A leucine on one of the target's helices lay at the heart of the site, where two helices of the starting binder converged on it. The target was a PIN domain-containing protein from an unclassified member of the Actinomycetota, possibly a single domain of it, and the binder was a 79-residue minibinder.

Target sequence: MIFIDTNIFLRYFEREDELVYRKTERLFTEIVNGNVTGISTSLVIAEVIWVLKKFYSWDKEEICNNIELILKTPNIRFKERSILIEAINLYREKNINFIDAYNYFFMRANGIDEIYSFDRDFDELPDIKRLEP

Starting binder: QRTKKERQQNQLRFLQILASYLIRQSGSLEALLSDDDDDFDEDDYDDEDDDDFWKPGNPKGNKVLAKTVVRQLRRLAAQ

Co-folded model of the target and the binder:
């Protein structure tokens, strides 16, 4: 089992160097074929989304389509895959950043229904209550 | 402009890799989608262990993936 770092996803998505892209394409093909088992984290996914949006100026729909495929790729393990999929769906549909969407579904998965936050965006989300100190 | 076409080509290539996997598993994408359970929605993927969901050959995982692949292929074709 091999950890897949942020730059592997980025070099696959942003085909800036054809030789590097082909190396990443081969890796994903080996993963899908079962020759390699990969693992990654919610932090890596969040970093990929941030870089695509802020550095490469991808629109939200394009980001969500590609992350959705990664999260559903066979032989890539994500400990929090269900939270990440729900967070991508919320991120696509509402004016909320990905980290807040992830935190919301983390709360739902752990039975946490109150949050200290100054961000009024949480007021639009069901079944939680925003508190200010 | 060049970046947008290259990104669409990369999406298509990734979708082709995933589609090839699904065809090897079931013979066709249509076979995975032809079940008469009316609509396989996204909340049907409630596996009890996330590790089991990603395993090759898992019918629930393959069906969820097949729906996503077909949806995105249709979106690219409509552009």
């Amino acid at each position: 089992m091999i950890f897949i770092d942020t730059n592997i996803f980025l070099r696959y998505f942003e085909r800036e160097d054809e030789l590097v892209y082909r190396k990443t394409e081969r890796l994903f093909t080996e993963i899908v074929n079962g020759n390699v088992t990969g693992i990654s984290t919610s932090l890596v996914i969040a970093e990929v989304i941030w870089v695509l949006k802020k550095f490469y100026s991808w629109d939200k729909e394009e980001i969500c389509n590609n992350i959705e495929l990664i999260l559903k790729t066979p032989n890539i393990r994500f400990k929090e895959r269900s939270i990440l999929i729900e967070a991508i769906n919320l991120y696509r549909e509402k004016n909320i950043n990905f980290i807040d969407a992830y935190n919301y579904f983390f709360m739902r998965a752990n039975g946490i229904d109150e949050i200290y936050s100054f961000d009024r965006d949480f007021d639009e989300l069901p079944d939680i209550k925003r508190l200010e100190p | 402009q060049r970046t947008k076409k290259e990104r669409q080509q990369n999406q298509l290539r990734f979708l082709q890799i995933l589609a090839s996997y699904l065809i090897r598993q079931s013979g066709s994408l249509e076979a995975l989608l032809s079940d008469d359970d009316d609509d396989f929605d996204e909340d049907d993927y409630d596996d009890e262990d996330d590790d089991d969901f990603w395993k090759p050959g898992n019918p629930k995982g393959n069906k969820v993936l097949a729906k996503t692949v077909v949806r995105q292929l249709r979106r690219l074709a409509a552009q």

That leucine was the target's L69. The binder's first and third helices met around it, while a long, acidic binder loop reached toward the target's R77 and R81. All the structures and effects described here were computed from predicted models of the interface, and none was measured.

## Variant 1: position 17

I17->Q left predicted affinity about the same. In the binder's first helix, isoleucine had rested against the target's V32, whereas glutamine hydrogen-bonded to the target's T29. Binder L18 picked up V32, perhaps offsetting the loss. The starting design remained the running best.

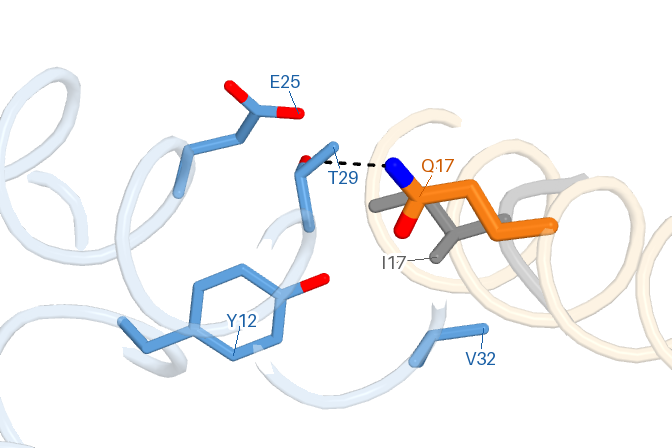
I17->Q beside target T29 and V32, with the old side chain gray, the new one orange and target residues blue. These views use one predicted model apiece and draw its polar contacts as dashes; the discussion ignores those that don't recur across predictions.

## Variant 2: position 13

With R13->N, predicted affinity hardly moved. The binder's first helix gave up a salt bridge to the target's E25, and asparagine hydrogen-bonded to the target's Y21. That charge pair seemed replaceable, as exposed ones often are. The mutation was not kept.

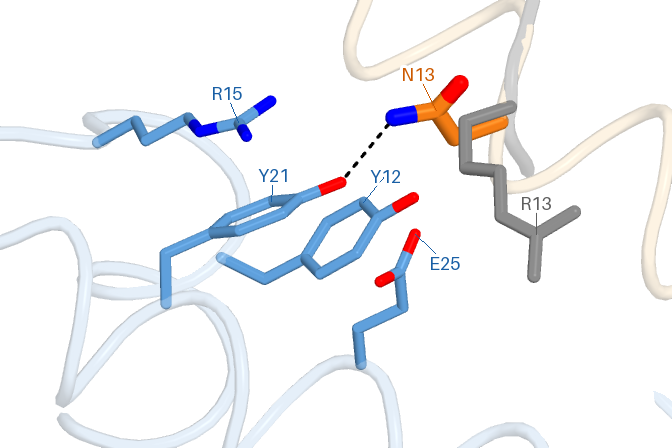
R13->N near target Y21 and E25.

## Variant 3: position 42

E42->F made no real difference to predicted affinity. It removed a binder loop charge from beside the target's like-charged E68, but the phenylalanine found no lasting partner. Any repulsion had probably been mild, and the running best stood.

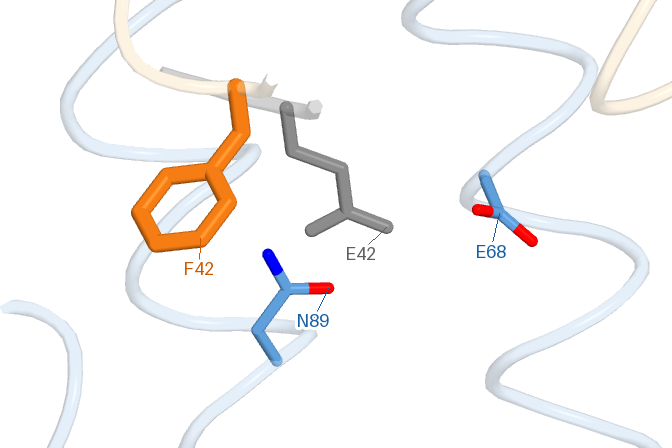
E42->F near target E68 and N89.

## Variant 4: positions 21, 45, 65 and 71

Predicted affinity fell with Y21->N + Y45->N + L65->A + R71->V. Binder Y21 had covered the target's V32 and P74, and asparagine lost P74 despite hydrogen-bonding to the V32 backbone. Binder N45 let go of target I85, A65 traded target K72 for P74, and V71 made no stable contact. Smaller side chains plausibly buried less surface, though no single mutation could be blamed. All were dropped.

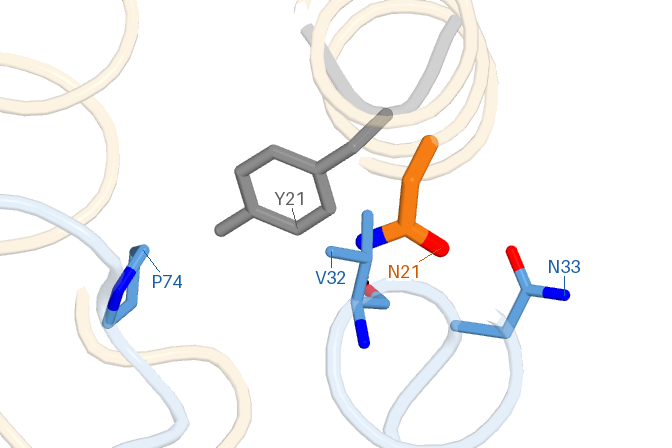
Y21->N beside target V32, N33 and P74.

## Variant 5: position 2

R2->L raised predicted affinity. Arginine, near the binder's N-terminus, had held no steady contact. Leucine lay against the target's E14 and R15, and its backbone hydrogen-bonded to E14. It may have suited the aliphatic stems of those side chains without bringing a positive charge near R15. This became the running best.

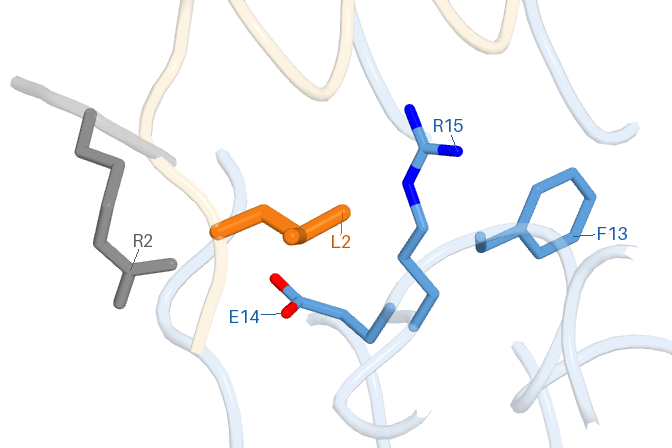
R2->L by target F13, E14 and R15, with the old binder laid onto the new pose.

## Variant 6: positions 7, 14, 15 and 68

R7->F + F14->D + L15->F + T68->S sent predicted affinity down sharply. No reliable pose emerged, so the new contacts were unknown. Previously, binder R7 had paired with target E62, F14 had nestled among target Y12, F28, L69 and I70, L15 had touched target L69, and T68 had hydrogen-bonded to target K72. Burying aspartate in the hydrophobic patch was a likely cost, but was not tested alone. The set was discarded.

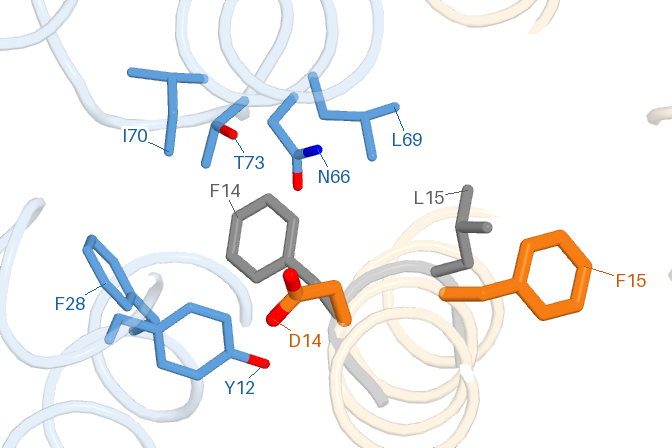
F14->D and L15->F near target Y12, F28, L69 and I70, with the variant laid onto the earlier design's pose.

## Variant 7: positions 35 and 54

After D35->S + W54->A, predicted affinity was essentially level. Binder position 35 stayed off the target. The loop tryptophan had leaned on the target's K72 and R81, while alanine made a backbone-to-backbone hydrogen bond with target N75. The large ring seemed dispensable here, but neither mutation was retained.

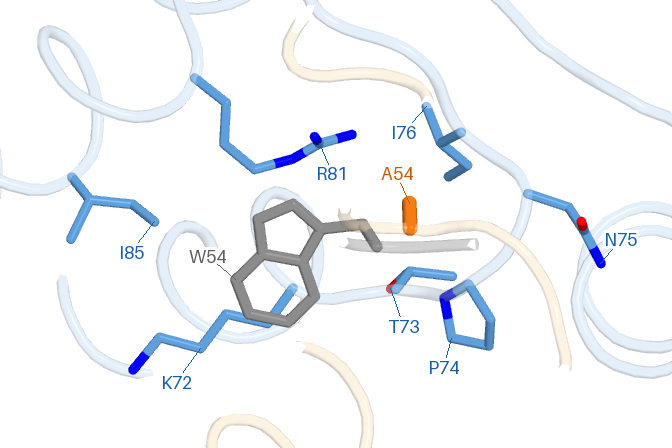
W54->A near target K72, N75 and R81.

## Variant 8: positions 54 and 56

W54->A + P56->V also left predicted affinity about where it was. Binder A54 again bonded to the backbone of the target's N75, and valine touched N75 just as proline had. With little new surface covered, the running best was unchanged.

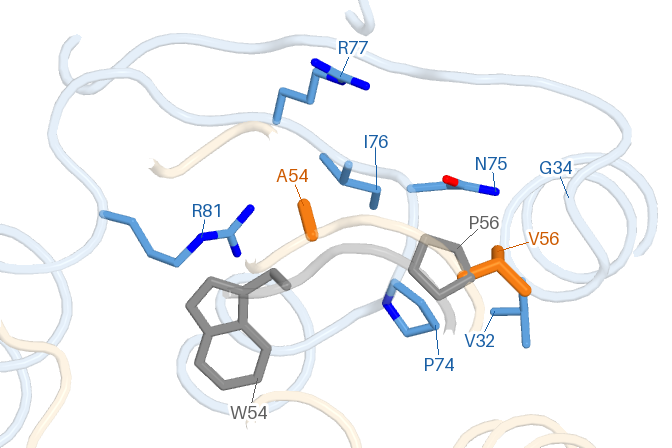
W54->A and P56->V around target P74, N75 and R81.

## Variant 9: positions 1 and 10

Predicted affinity decreased with Q1->Y + N10->F. Tyrosine preserved the binder's N-terminal contact with target Y56. In the first helix, N10 had hydrogen-bonded to the target's Y12 and R15, whereas phenylalanine merely rested on R15, and binder F14 lost target F28. The missing polar bonds were a plausible cause, though the mutations were not separated. Both were dropped.

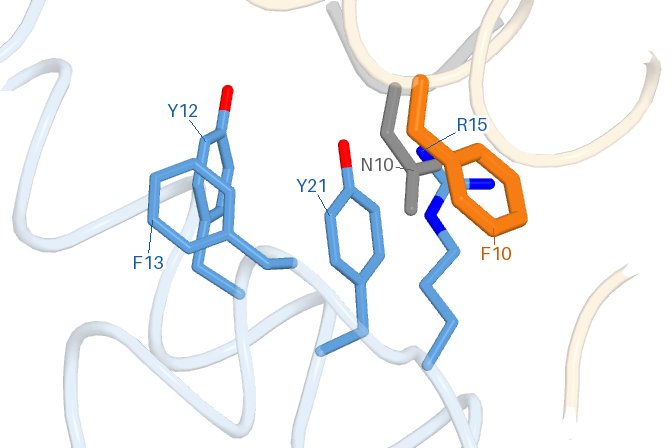
N10->F among target Y12, F13, R15 and Y21.

## Variant 10: positions 11, 17, 41 and 56

Q11->L + I17->L + D41->S + P56->V increased predicted affinity. Binder L17 spread across the target's F28, T29 and V32, where isoleucine had reached only V32. Binder V56 now met target V32 and P74 as well as N75, to which its backbone hydrogen-bonded. Binder L11 only grazed the target around N66, and S41 stayed clear. Fuller hydrophobic coverage around V32 may explain the gain, though no mutation was isolated. All four entered the running best.

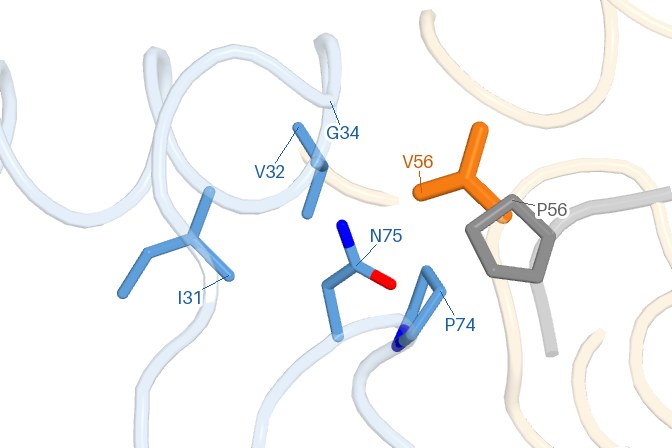
P56->V beside target V32, P74 and N75.

## Variant 11: positions 2 and 13

L2->R + R13->H produced no appreciable shift in predicted affinity. The restored arginine lost its hold on target E14 and R15. Binder H13 gave up the salt bridge to target E25 and the hydrogen bond to target Y21, but also removed a positive charge beside target R15. The effects may have cancelled, or L2 may have mattered less by now. The running best kept L2 and R13.

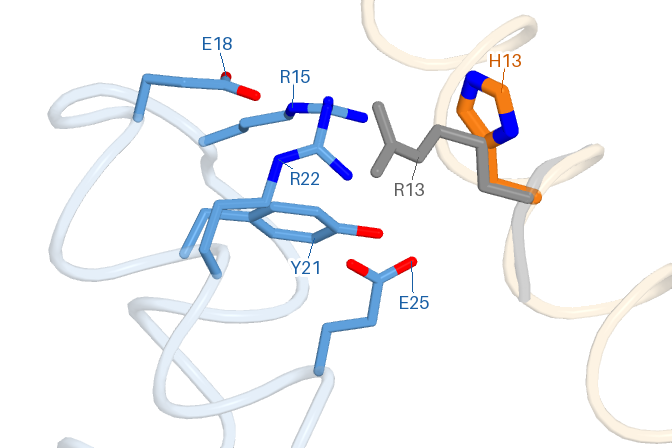
R13->H near target R15, Y21 and E25.

## Variant 12: positions 46 and 51

Predicted affinity held steady with D46->S + D51->Y. In the binder's loop, serine removed a negative charge near target E86, while tyrosine exchanged a salt bridge with target R77 for packing against T37 and R77. The trade appeared even and was not carried forward.

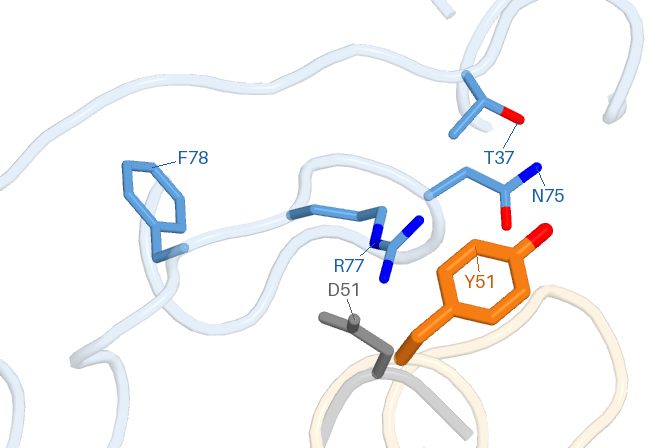
D51->Y beside target T37 and R77.

## Variant 13: positions 2 and 21

L2->F + Y21->G lowered predicted affinity. Phenylalanine reproduced leucine's contacts with target E14 and R15. Glycine, however, abandoned target V32 and P74, and binder L17 lost target T29. Position 21 was the likelier culprit, since glycine both removes the ring and tends to destabilize a helix, but it was not changed alone. The pair was set aside.

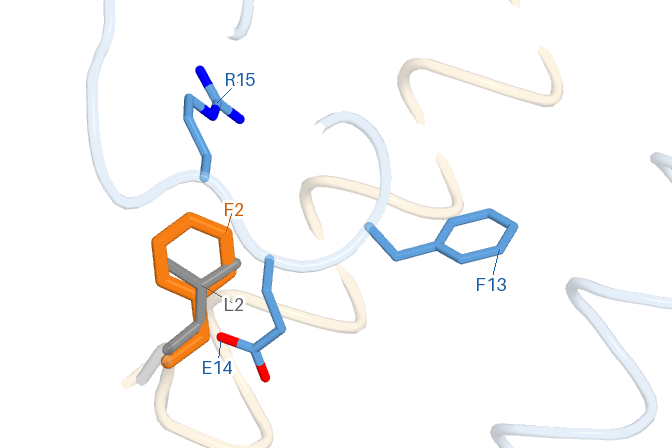
L2->F beside target F13, E14 and R15.

## Variant 14: position 65

With L65->F, predicted affinity fell steeply. Leucine in the binder's third helix had lain against target K72, and phenylalanine extended to T73 and P74 too. Yet binder V64 lost K72, V56 lost target V32, and F14 lost target F13. The rigid ring may have pushed its neighbours out of place, so leucine stayed.

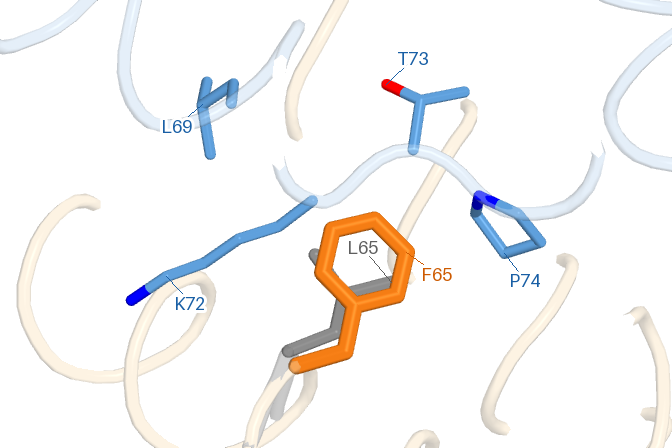
L65->F against target K72, T73 and P74.

## Variant 15: positions 53 and 56

Predicted affinity rose with F53->L + V56->L. Binder F53 had made no stable contact, and its replacement only brushed target R81. Binder L56 kept target V32 and N75 but lost P74 and the backbone hydrogen bond. Meanwhile binder W54 gained target T37, and L18 gained target T73. The mutated residues' own contacts did not explain the rise, which might reflect a resettled loop. This became the running best.

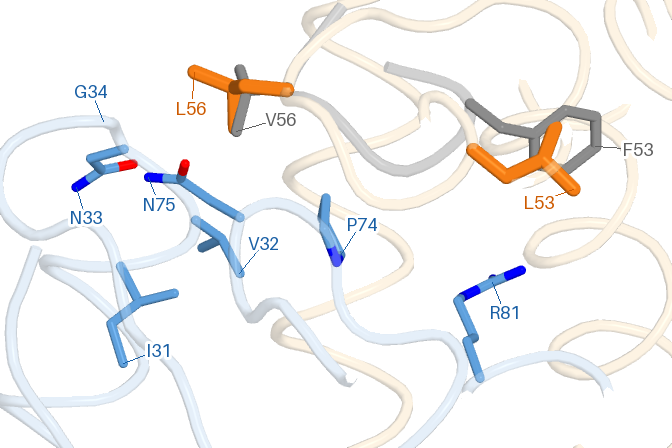
V56->L and F53->L near target V32, N75 and R81.

## Variant 16: position 69

V69->R caused a large decrease in predicted affinity. The binder's third-helix valine had only skimmed the target's L69, and arginine found no steady partner. Binder L18 lost both target L69 and T73, suggesting that the long, charged side chain disturbed the packing between the binder's helices. Valine was retained.

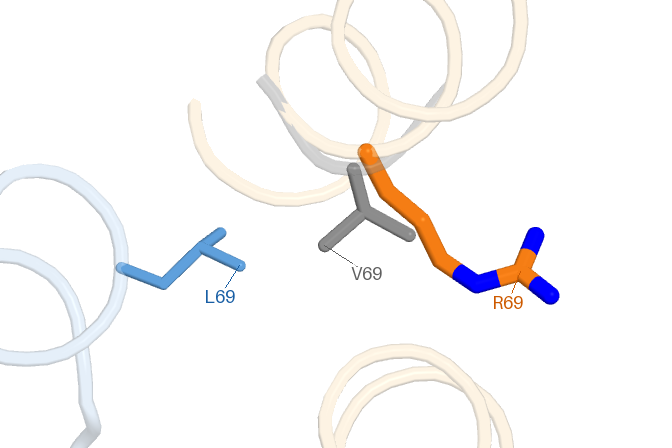
V69->R near target L69.

## Variant 17: positions 14 and 50

F14->A + D50->Y brought predicted affinity down. Binder F14 had spanned the target's Y12, L69 and I70, while alanine reached only Y12. In the binder's loop, Y50 gained target R81, S82 and I85. That peripheral packing probably could not repay the loss at the centre, although the mutations were not tested separately. Neither was kept.

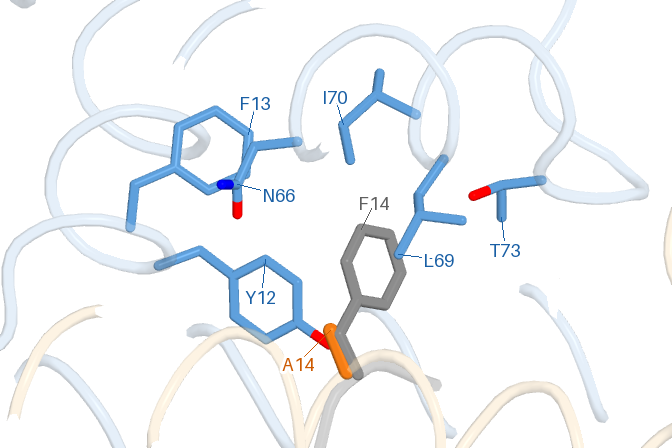
F14->A among target Y12, L69 and I70.

## The final design

The overall best was variant 15, carrying R2->L + Q11->L + I17->L + D41->S + F53->L + P56->L relative to the start. Its predicted affinity had increased greatly, and its interface was modelled with confidence.

Final binder: QLTKKERQQNLLRFLQLLASYLIRQSGSLEALLSDDDDDFSEDDYDDEDDDDLWKLGNPKGNKVLAKTVVRQLRRLAAQ

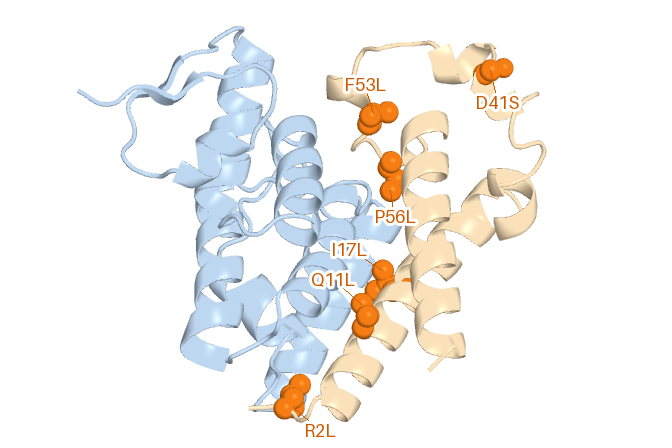
The final complex, with the target pale blue, the binder pale orange and side chains that differ from the start as orange spheres.

The predictions favored hydrophobic coverage of two adjoining target patches. Over the target's Y12, L69 and I70, that meant an aromatic ring at binder position 14, supported by leucines at 15 and 18. Around the target's F28, V32 and P74, it meant leucine at binder 17 and 56 and tyrosine at 21. At the edges, the models favored a hydrophobic residue at binder 2 against target E14 and R15, and a hydrogen-bonding one at binder 10. Binder R7, T68 and Q72 supplied polar contacts to target E62, K72 and N65 respectively, though their individual worth was untested.

The clearest things to avoid were a bulky ring at binder 65 and arginine at 69, where the smaller aliphatic leucine and valine fared far better. Variants that stripped the ring from binder 14 or 21 also lost predicted affinity, always alongside other mutations. Reworking the peripheral charges at binder 13, 42, 46 and 51 made little predicted difference.